Scientist: The site's most distinctive residue is a phenylalanine on a target loop, surrounded by nanobody side chains. The target is a DUF1905 domain-containing protein from Nocardioides: MESAAAGGEPDGGGTWEFEAEPWPYETGSWVFVTLPEDVDEEVRLLSGPRRGFGSVRVEVSCGSSTWSTSVFPSADGFVLPLKAAVRRAELLEVGSPARFTLRLL

The starting nanobody, numbered sequentially rather than by an antibody scheme, is: QVQLVESGGGLVQAGGSLRLSCAASGSISSAFQSGWYRQAPGKERELVAAIMSNSVSPYYADSVKGRFTISRDNAKNTVYLQMNSLKPEDTAVYYCAALSLDDDEPYWGQGTQVTVSS

Predicted structure:
Amino acid sequence: MESAAAGGEPDGGGTWEFEAEPWPYETGSWVFVTLPEDVDEEVRLLSGPRRGFGSVRVEVSCGSSTWSTSVFPSADGFVLPLKAAVRRAELLEVGSPARFTLRLL
Amino acid sequence: QVQLVESGGGLVQAGGSLRLSCAASGSISSAFQSGWYRQAPGKERELVAAIMSNSVSPYYADSVKGRFTISRDNAKNTVYLQMNSLKPEDTAVYYCAALSLDDDEPYWGQGTQVTVSS
């Protein structure tokens, strides 16, 4: 049976796997993904105290890269910034879906 | 170094309007998020409105939706908060905040007092 781990199966204590399409924020090095609705809802339910601008600290994996960062609330849900070094290392491109694993810290 | 300076606060009657400005020294173009918090006496500081640099929809707290509008002028390194239909419960010190993608913690202004009398 296929696991529902993608899209918010939290048996691992606040870890999710999902696909998301990077989108541009503005000219230059700013690119983001938006957390899918089910992952967004569970992050809101399971996260601890919020940090600046309502952010939640997370560990993210994509391909061979793992890094710590924050997700930030927006009108469409939490957004995850993708810094240029990670985008280069994992060949992440605007408009091309990629798979991410996100864990609450 | 980035410094944030708020202005535009003051005393206003209920139903009135104020426009807050937050001018940044240094490069505010590196800020991922800019916005406004407020803190009323005896209460915790709360996020009021936030805007990503040249972003899609701004964020607003439920208590201010439809009354407050945040905007940004990148050429002037300035973030604005237009506050309309002010209520006594909007009385607080308003703090400008900015968060750079390279930093874990926001930069904070010194605050500007807004007092709304009934």

Colleague: That is the target's F53. All structures and binding outcomes here are computed predictions, not measurements. Each design is compared with the reference, the best one so far, and substitutions are always in the binder.

Scientist: Do G35V in CDR1 and A97W in CDR3 together hurt or help binding?

Colleague: They are predicted to hurt. Binder A97 rests against target F53 and G35 grazes it, but the variant has no reliable pose. Larger side chains may crowd that ring, though neither substitution can be blamed alone.

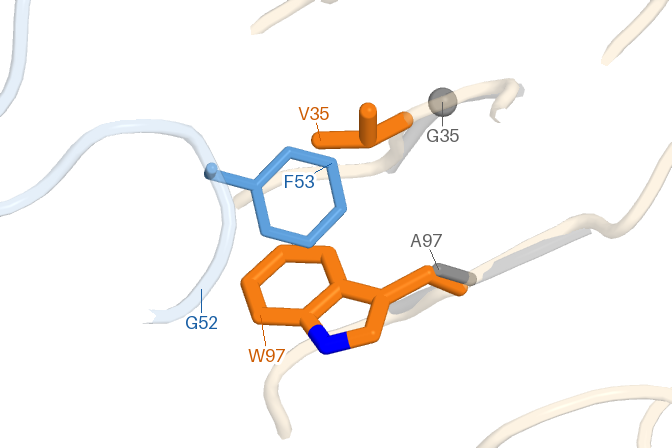
G35V and A97W beside target G52 and F53, with old side chains gray, new ones orange and target residues blue. In every panel, a dashed line is a polar contact in that particular model; only those that persist from model to model count as bonds in the text.

Scientist: How does S55G, in CDR2, rank?

Colleague: About level with the reference in predicted binding, so we keep serine. Its contact with target Y25 goes, as does binder S53's hydrogen bond to target E26. Both seem dispensable.

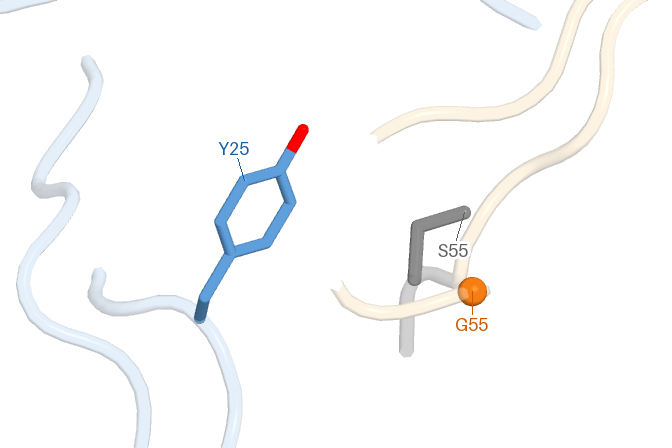
S55G beside target Y25.

Scientist: Would swapping in E105P, in CDR3, improve our hit?

Colleague: No, it is a predicted setback. The glutamate forms a salt bridge with target R51, and with proline the pose becomes uncertain. Either the missing charge or the constrained backbone could be responsible.

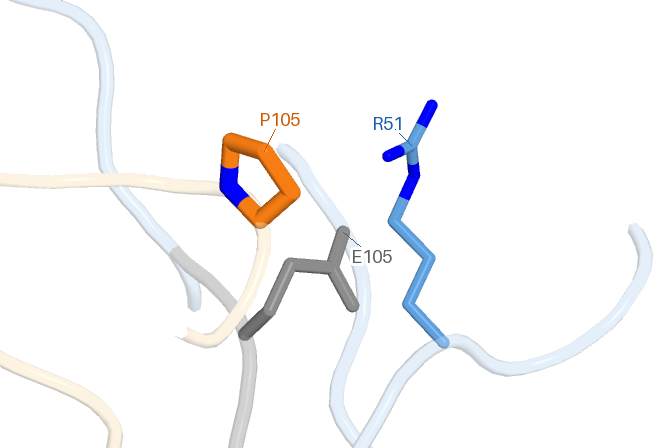
E105P beside target R51.

Scientist: Is S34I, in CDR1, a gain or a loss?

Colleague: A large predicted gain, and the new reference. Both residues only brush target F53, so the effect looks indirect. The pose shifts: binder M52 moves from target Y25 to F53, binder F32 reaches target P81, and binder S53 trades target E26 for W30. Isoleucine may favor a better seating of the loops.

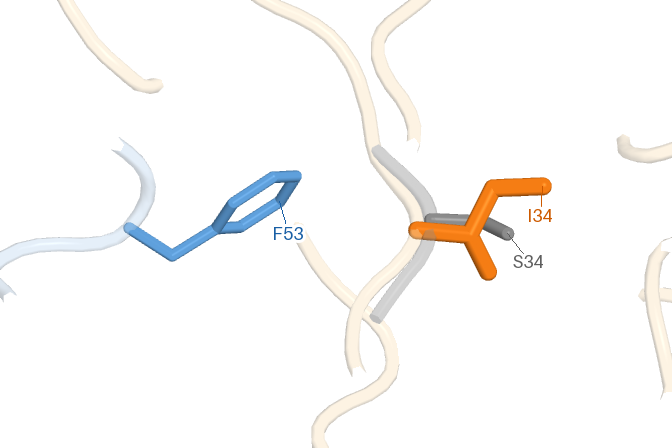
S34I beside target F53.

Scientist: Is S55L an upgrade or a downgrade?

Colleague: A steep predicted downgrade. The serine now makes a backbone hydrogen bond to target Y25, whereas leucine lies against target E26. The binder shifts, and its Q33 and M52 lose target F72 and F53, respectively. Since glycine was tolerated earlier, bulk is the likely problem.

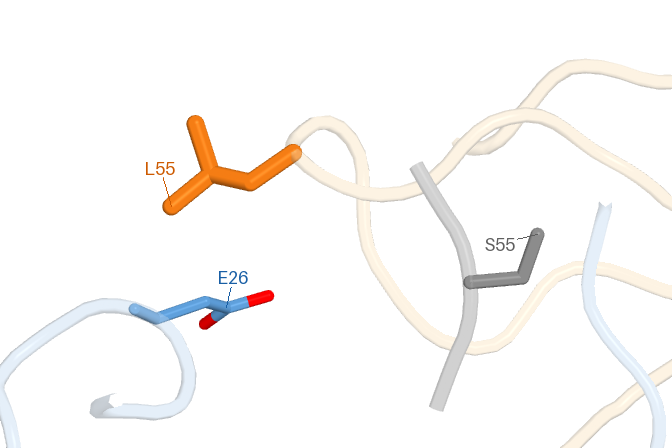
S55L beside target E26.

Scientist: What happens to affinity with V56L in CDR2 plus A98P in CDR3?

Colleague: Predicted affinity falls sharply. Binder V56 sits against target Y25 and hydrogen-bonds to it through the backbone, while A98 hardly reaches target F53. No dependable pose remains. Proline could distort the base of CDR3, but the two effects are inseparable.

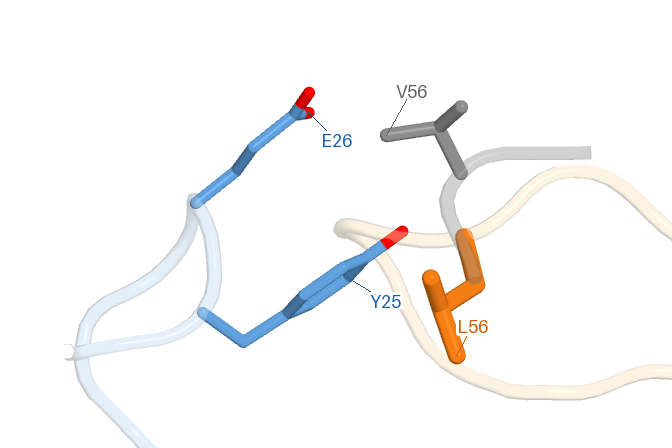
V56L beside target Y25 and E26.

Scientist: Does N54M, in CDR2, help or hurt?

Colleague: It is expected to hurt badly. The asparagine now contacts target F32 and V79 and hydrogen-bonds to the backbone of target P73. Methionine touches target Y25 and F32, but its side chain cannot donate that bond, which suggests a polar anchor matters here.

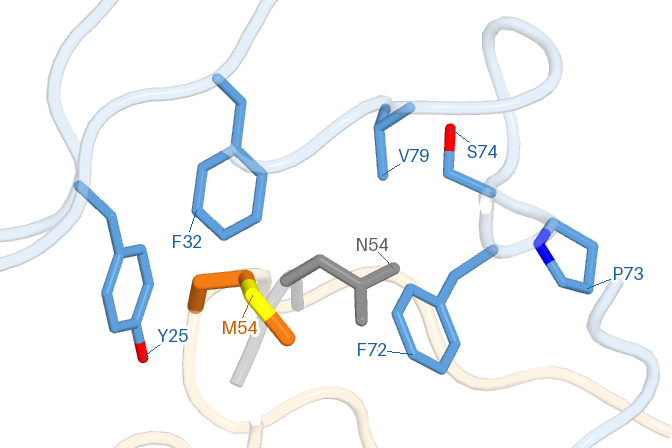
N54M among target Y25, F32, P73 and V79.

Scientist: Where do L101F and D102M, together in CDR3, rank?

Colleague: Below the reference in predicted binding. Binder position 101 gains target Y25 and F32 but loses P81, and 102 exchanges a salt bridge with target K83 for packing on W30 and K83. The pose moves, pulling binder F32 off target W30, F32 and F72. The added hydrophobic contact apparently fails to compensate.

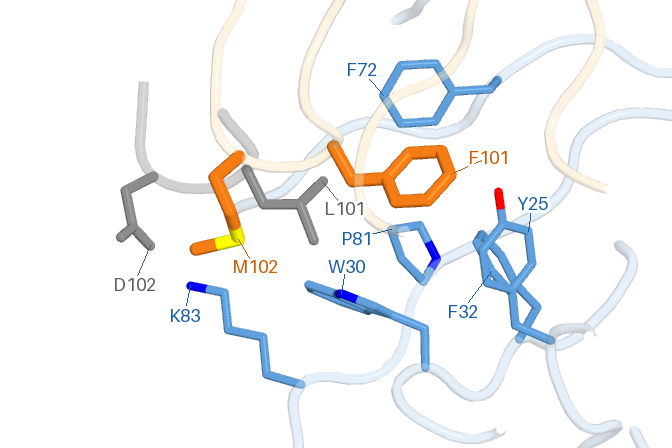
L101F and D102M near target Y25, W30, F32, F72, P81 and K83.

Scientist: Would V56I improve our hit?

Colleague: No, it is predicted to be a lateral change, so valine stays. Isoleucine keeps both the packing and the backbone hydrogen bond with target Y25, and its extra carbon seems to add nothing.

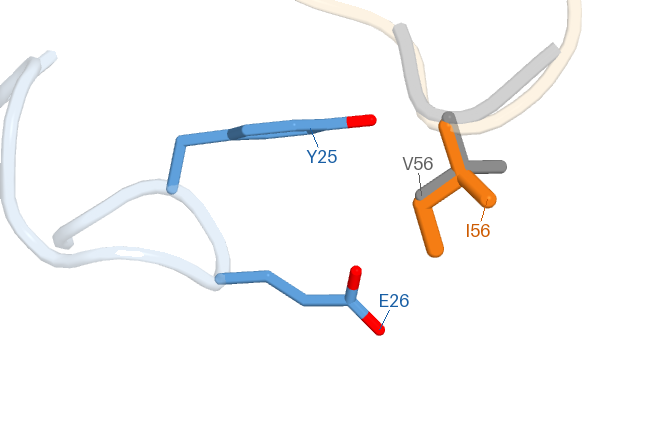
V56I beside target Y25 and E26.

Scientist: Would S53Y, in CDR2, be a gain or a loss?

Colleague: A predicted loss. Tyrosine meets target W30 just as serine does, but binder V56 loses both its interactions with target Y25. The large ring may displace the neighboring part of the loop.

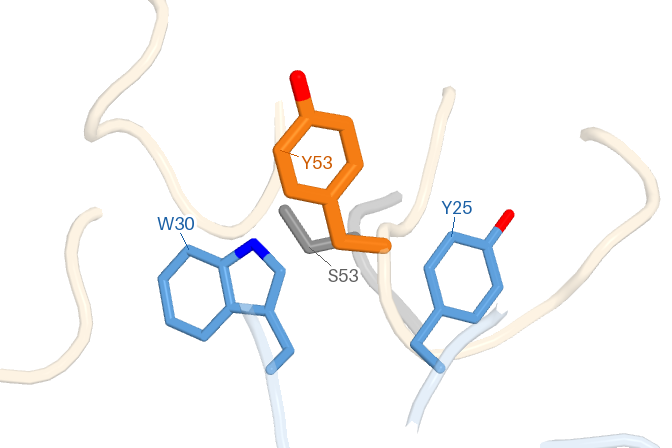
S53Y beside target Y25 and W30.

Scientist: Are Q33V in CDR1 and L99F in CDR3 together an upgrade or a downgrade?

Colleague: A major predicted downgrade. Both positions still contact target F53 and F72, but the pose changes, and binder M52, S53 and N54 lose target F53, W30 and F32, respectively. Shape seems to matter beyond hydrophobicity, though neither substitution is isolated.

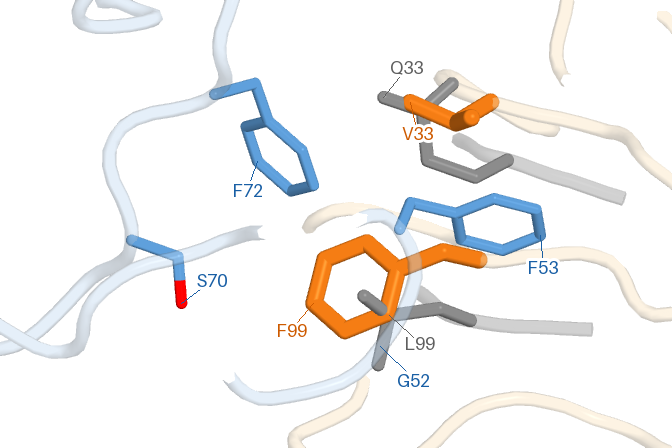
Q33V and L99F near target F53 and F72.

Scientist: How does affinity respond to F32R, in CDR1?

Colleague: Predicted affinity drops steeply. The binder's phenylalanine nestles among target W30, F32, F72 and P81, and arginine yields no convincing pose. A charge probably suits this nonpolar patch poorly.

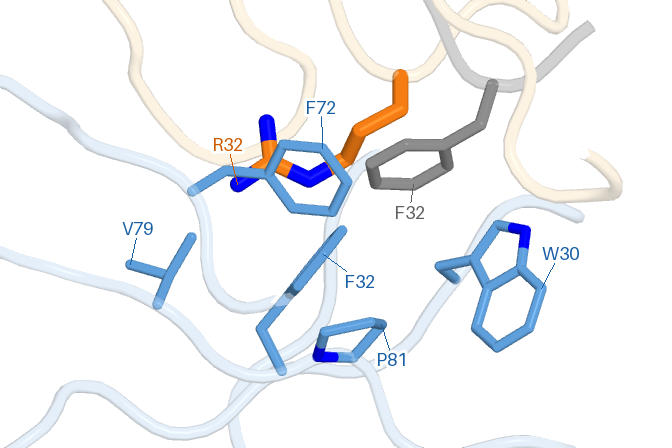
F32R among target W30, F32, F72 and P81.

Scientist: Does P106M, in CDR3, hurt or help?

Colleague: It is predicted to help, and becomes the reference. Methionine covers target G52 and F53 as proline does. Binder A31, M52 and L99 gain target W30, F72 and G52, respectively, although binder F32 loses its aromatic partners. A more flexible residue may let the interface settle differently.

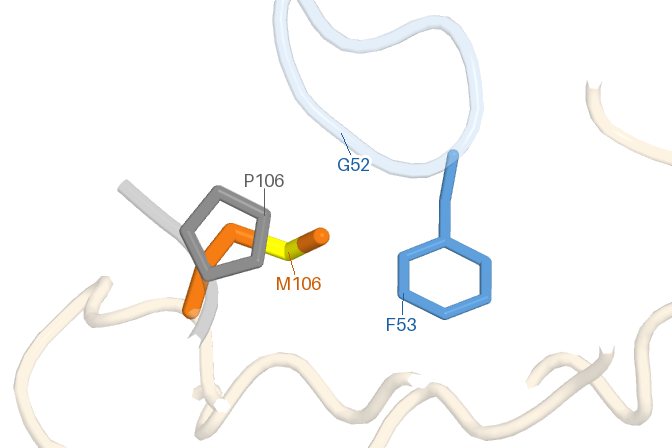
P106M beside target G52 and F53.

Scientist: How should Q33M be ranked?

Colleague: Far below the reference in predicted binding. Glutamine spans target F53 and F72, but methionine reaches only F53. The pose shifts, and although binder F32 regains some contacts, binder M52 loses both rings. Glutamine may hold this arrangement in register.

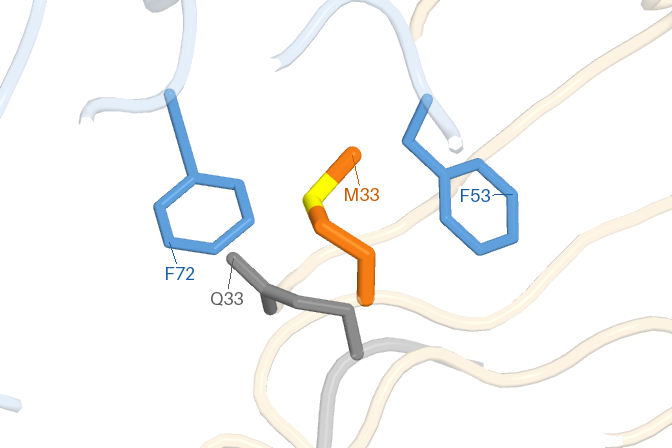
Q33M beside target F53 and F72.

Scientist: Would V56G with D102N improve our hit?

Colleague: Yes, a predicted improvement, and both are carried forward. Binder position 56 swaps packing on target Y25 for a backbone hydrogen bond to it. Binder D102 by now only skims target W30 and K83, while asparagine settles against W30. Binder A97 loses target F53, and D104 a backbone bond to target R51. Glycine's flexibility or the removed charge could help, but neither earns the credit alone.

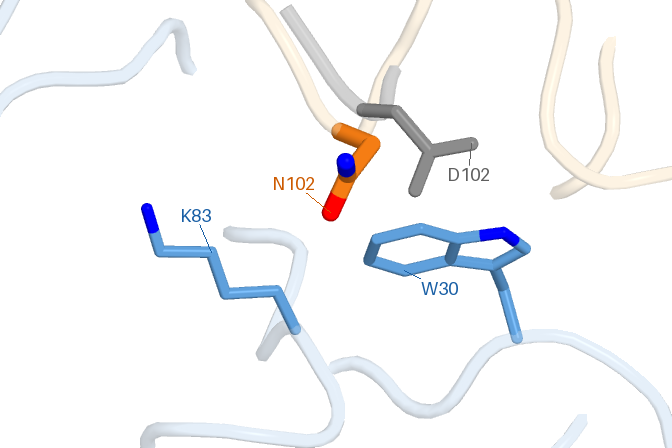
D102N beside target W30 and K83.

Scientist: Is I34M with N54L a gain or a loss?

Colleague: A heavy predicted loss. Binder position 34 stays at the fringe of target F53. Leucine at 54 adds target W23 and Y25 but gives up the hydrogen bond to P73, and binder Q33 and M52 lose target F72. That echoes N54M, although removing the isoleucine may contribute too.

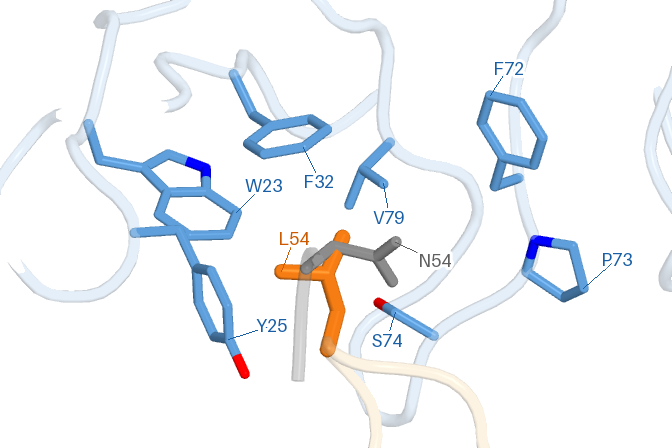
N54L among target W23, Y25, F32, P73 and V79.

Scientist: Which design is best overall?

Colleague: The one carrying S34I, V56G, D102N and P106M, with a confidently modelled interface and far better predicted binding than the start: QVQLVESGGGLVQAGGSLRLSCAASGSISSAFQIGWYRQAPGKERELVAAIMSNSGSPYYADSVKGRFTISRDNAKNTVYLQMNSLKPEDTAVYYCAALSLNDDEMYWGQGTQVTVSS

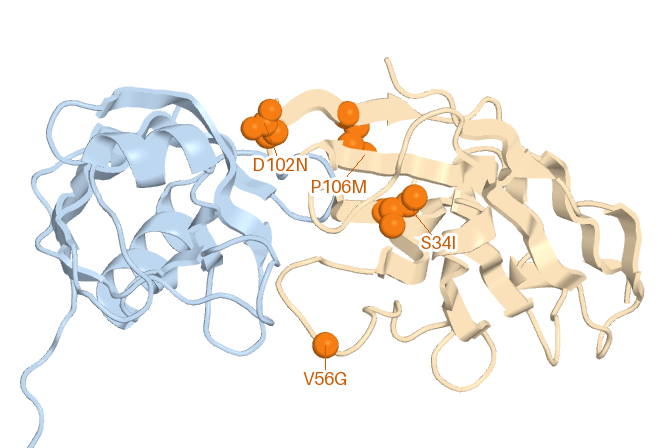
The final complex, with the target pale blue, the binder pale orange and the changed side chains as orange spheres.

Scientist: So what does this target want from a binder?

Colleague: The predictions favor a mostly nonpolar enclosure for target F53, built from binder Q33, L47, A50, M52, L99 and M106, with Y37 hydrogen-bonding to its backbone. Binder Q33, M52, L99 and L101 also cover target F72, while A31, L101 and N102 meet target W30. Isoleucine is preferred at binder position 34, despite making little contact.

They also favor a few polar anchors: binder N54 to the backbone of target P73, the backbone of binder G56 to target Y25, and an acidic binder D104 to target R51 and R57. They argue against bulk at binder positions 53 and 55, hydrophobic replacements for Q33 or N54, arginine at 32 and proline at 105. Enlarging 35 and 97 together, or introducing proline at 98, is suspect on the evidence of paired substitutions only.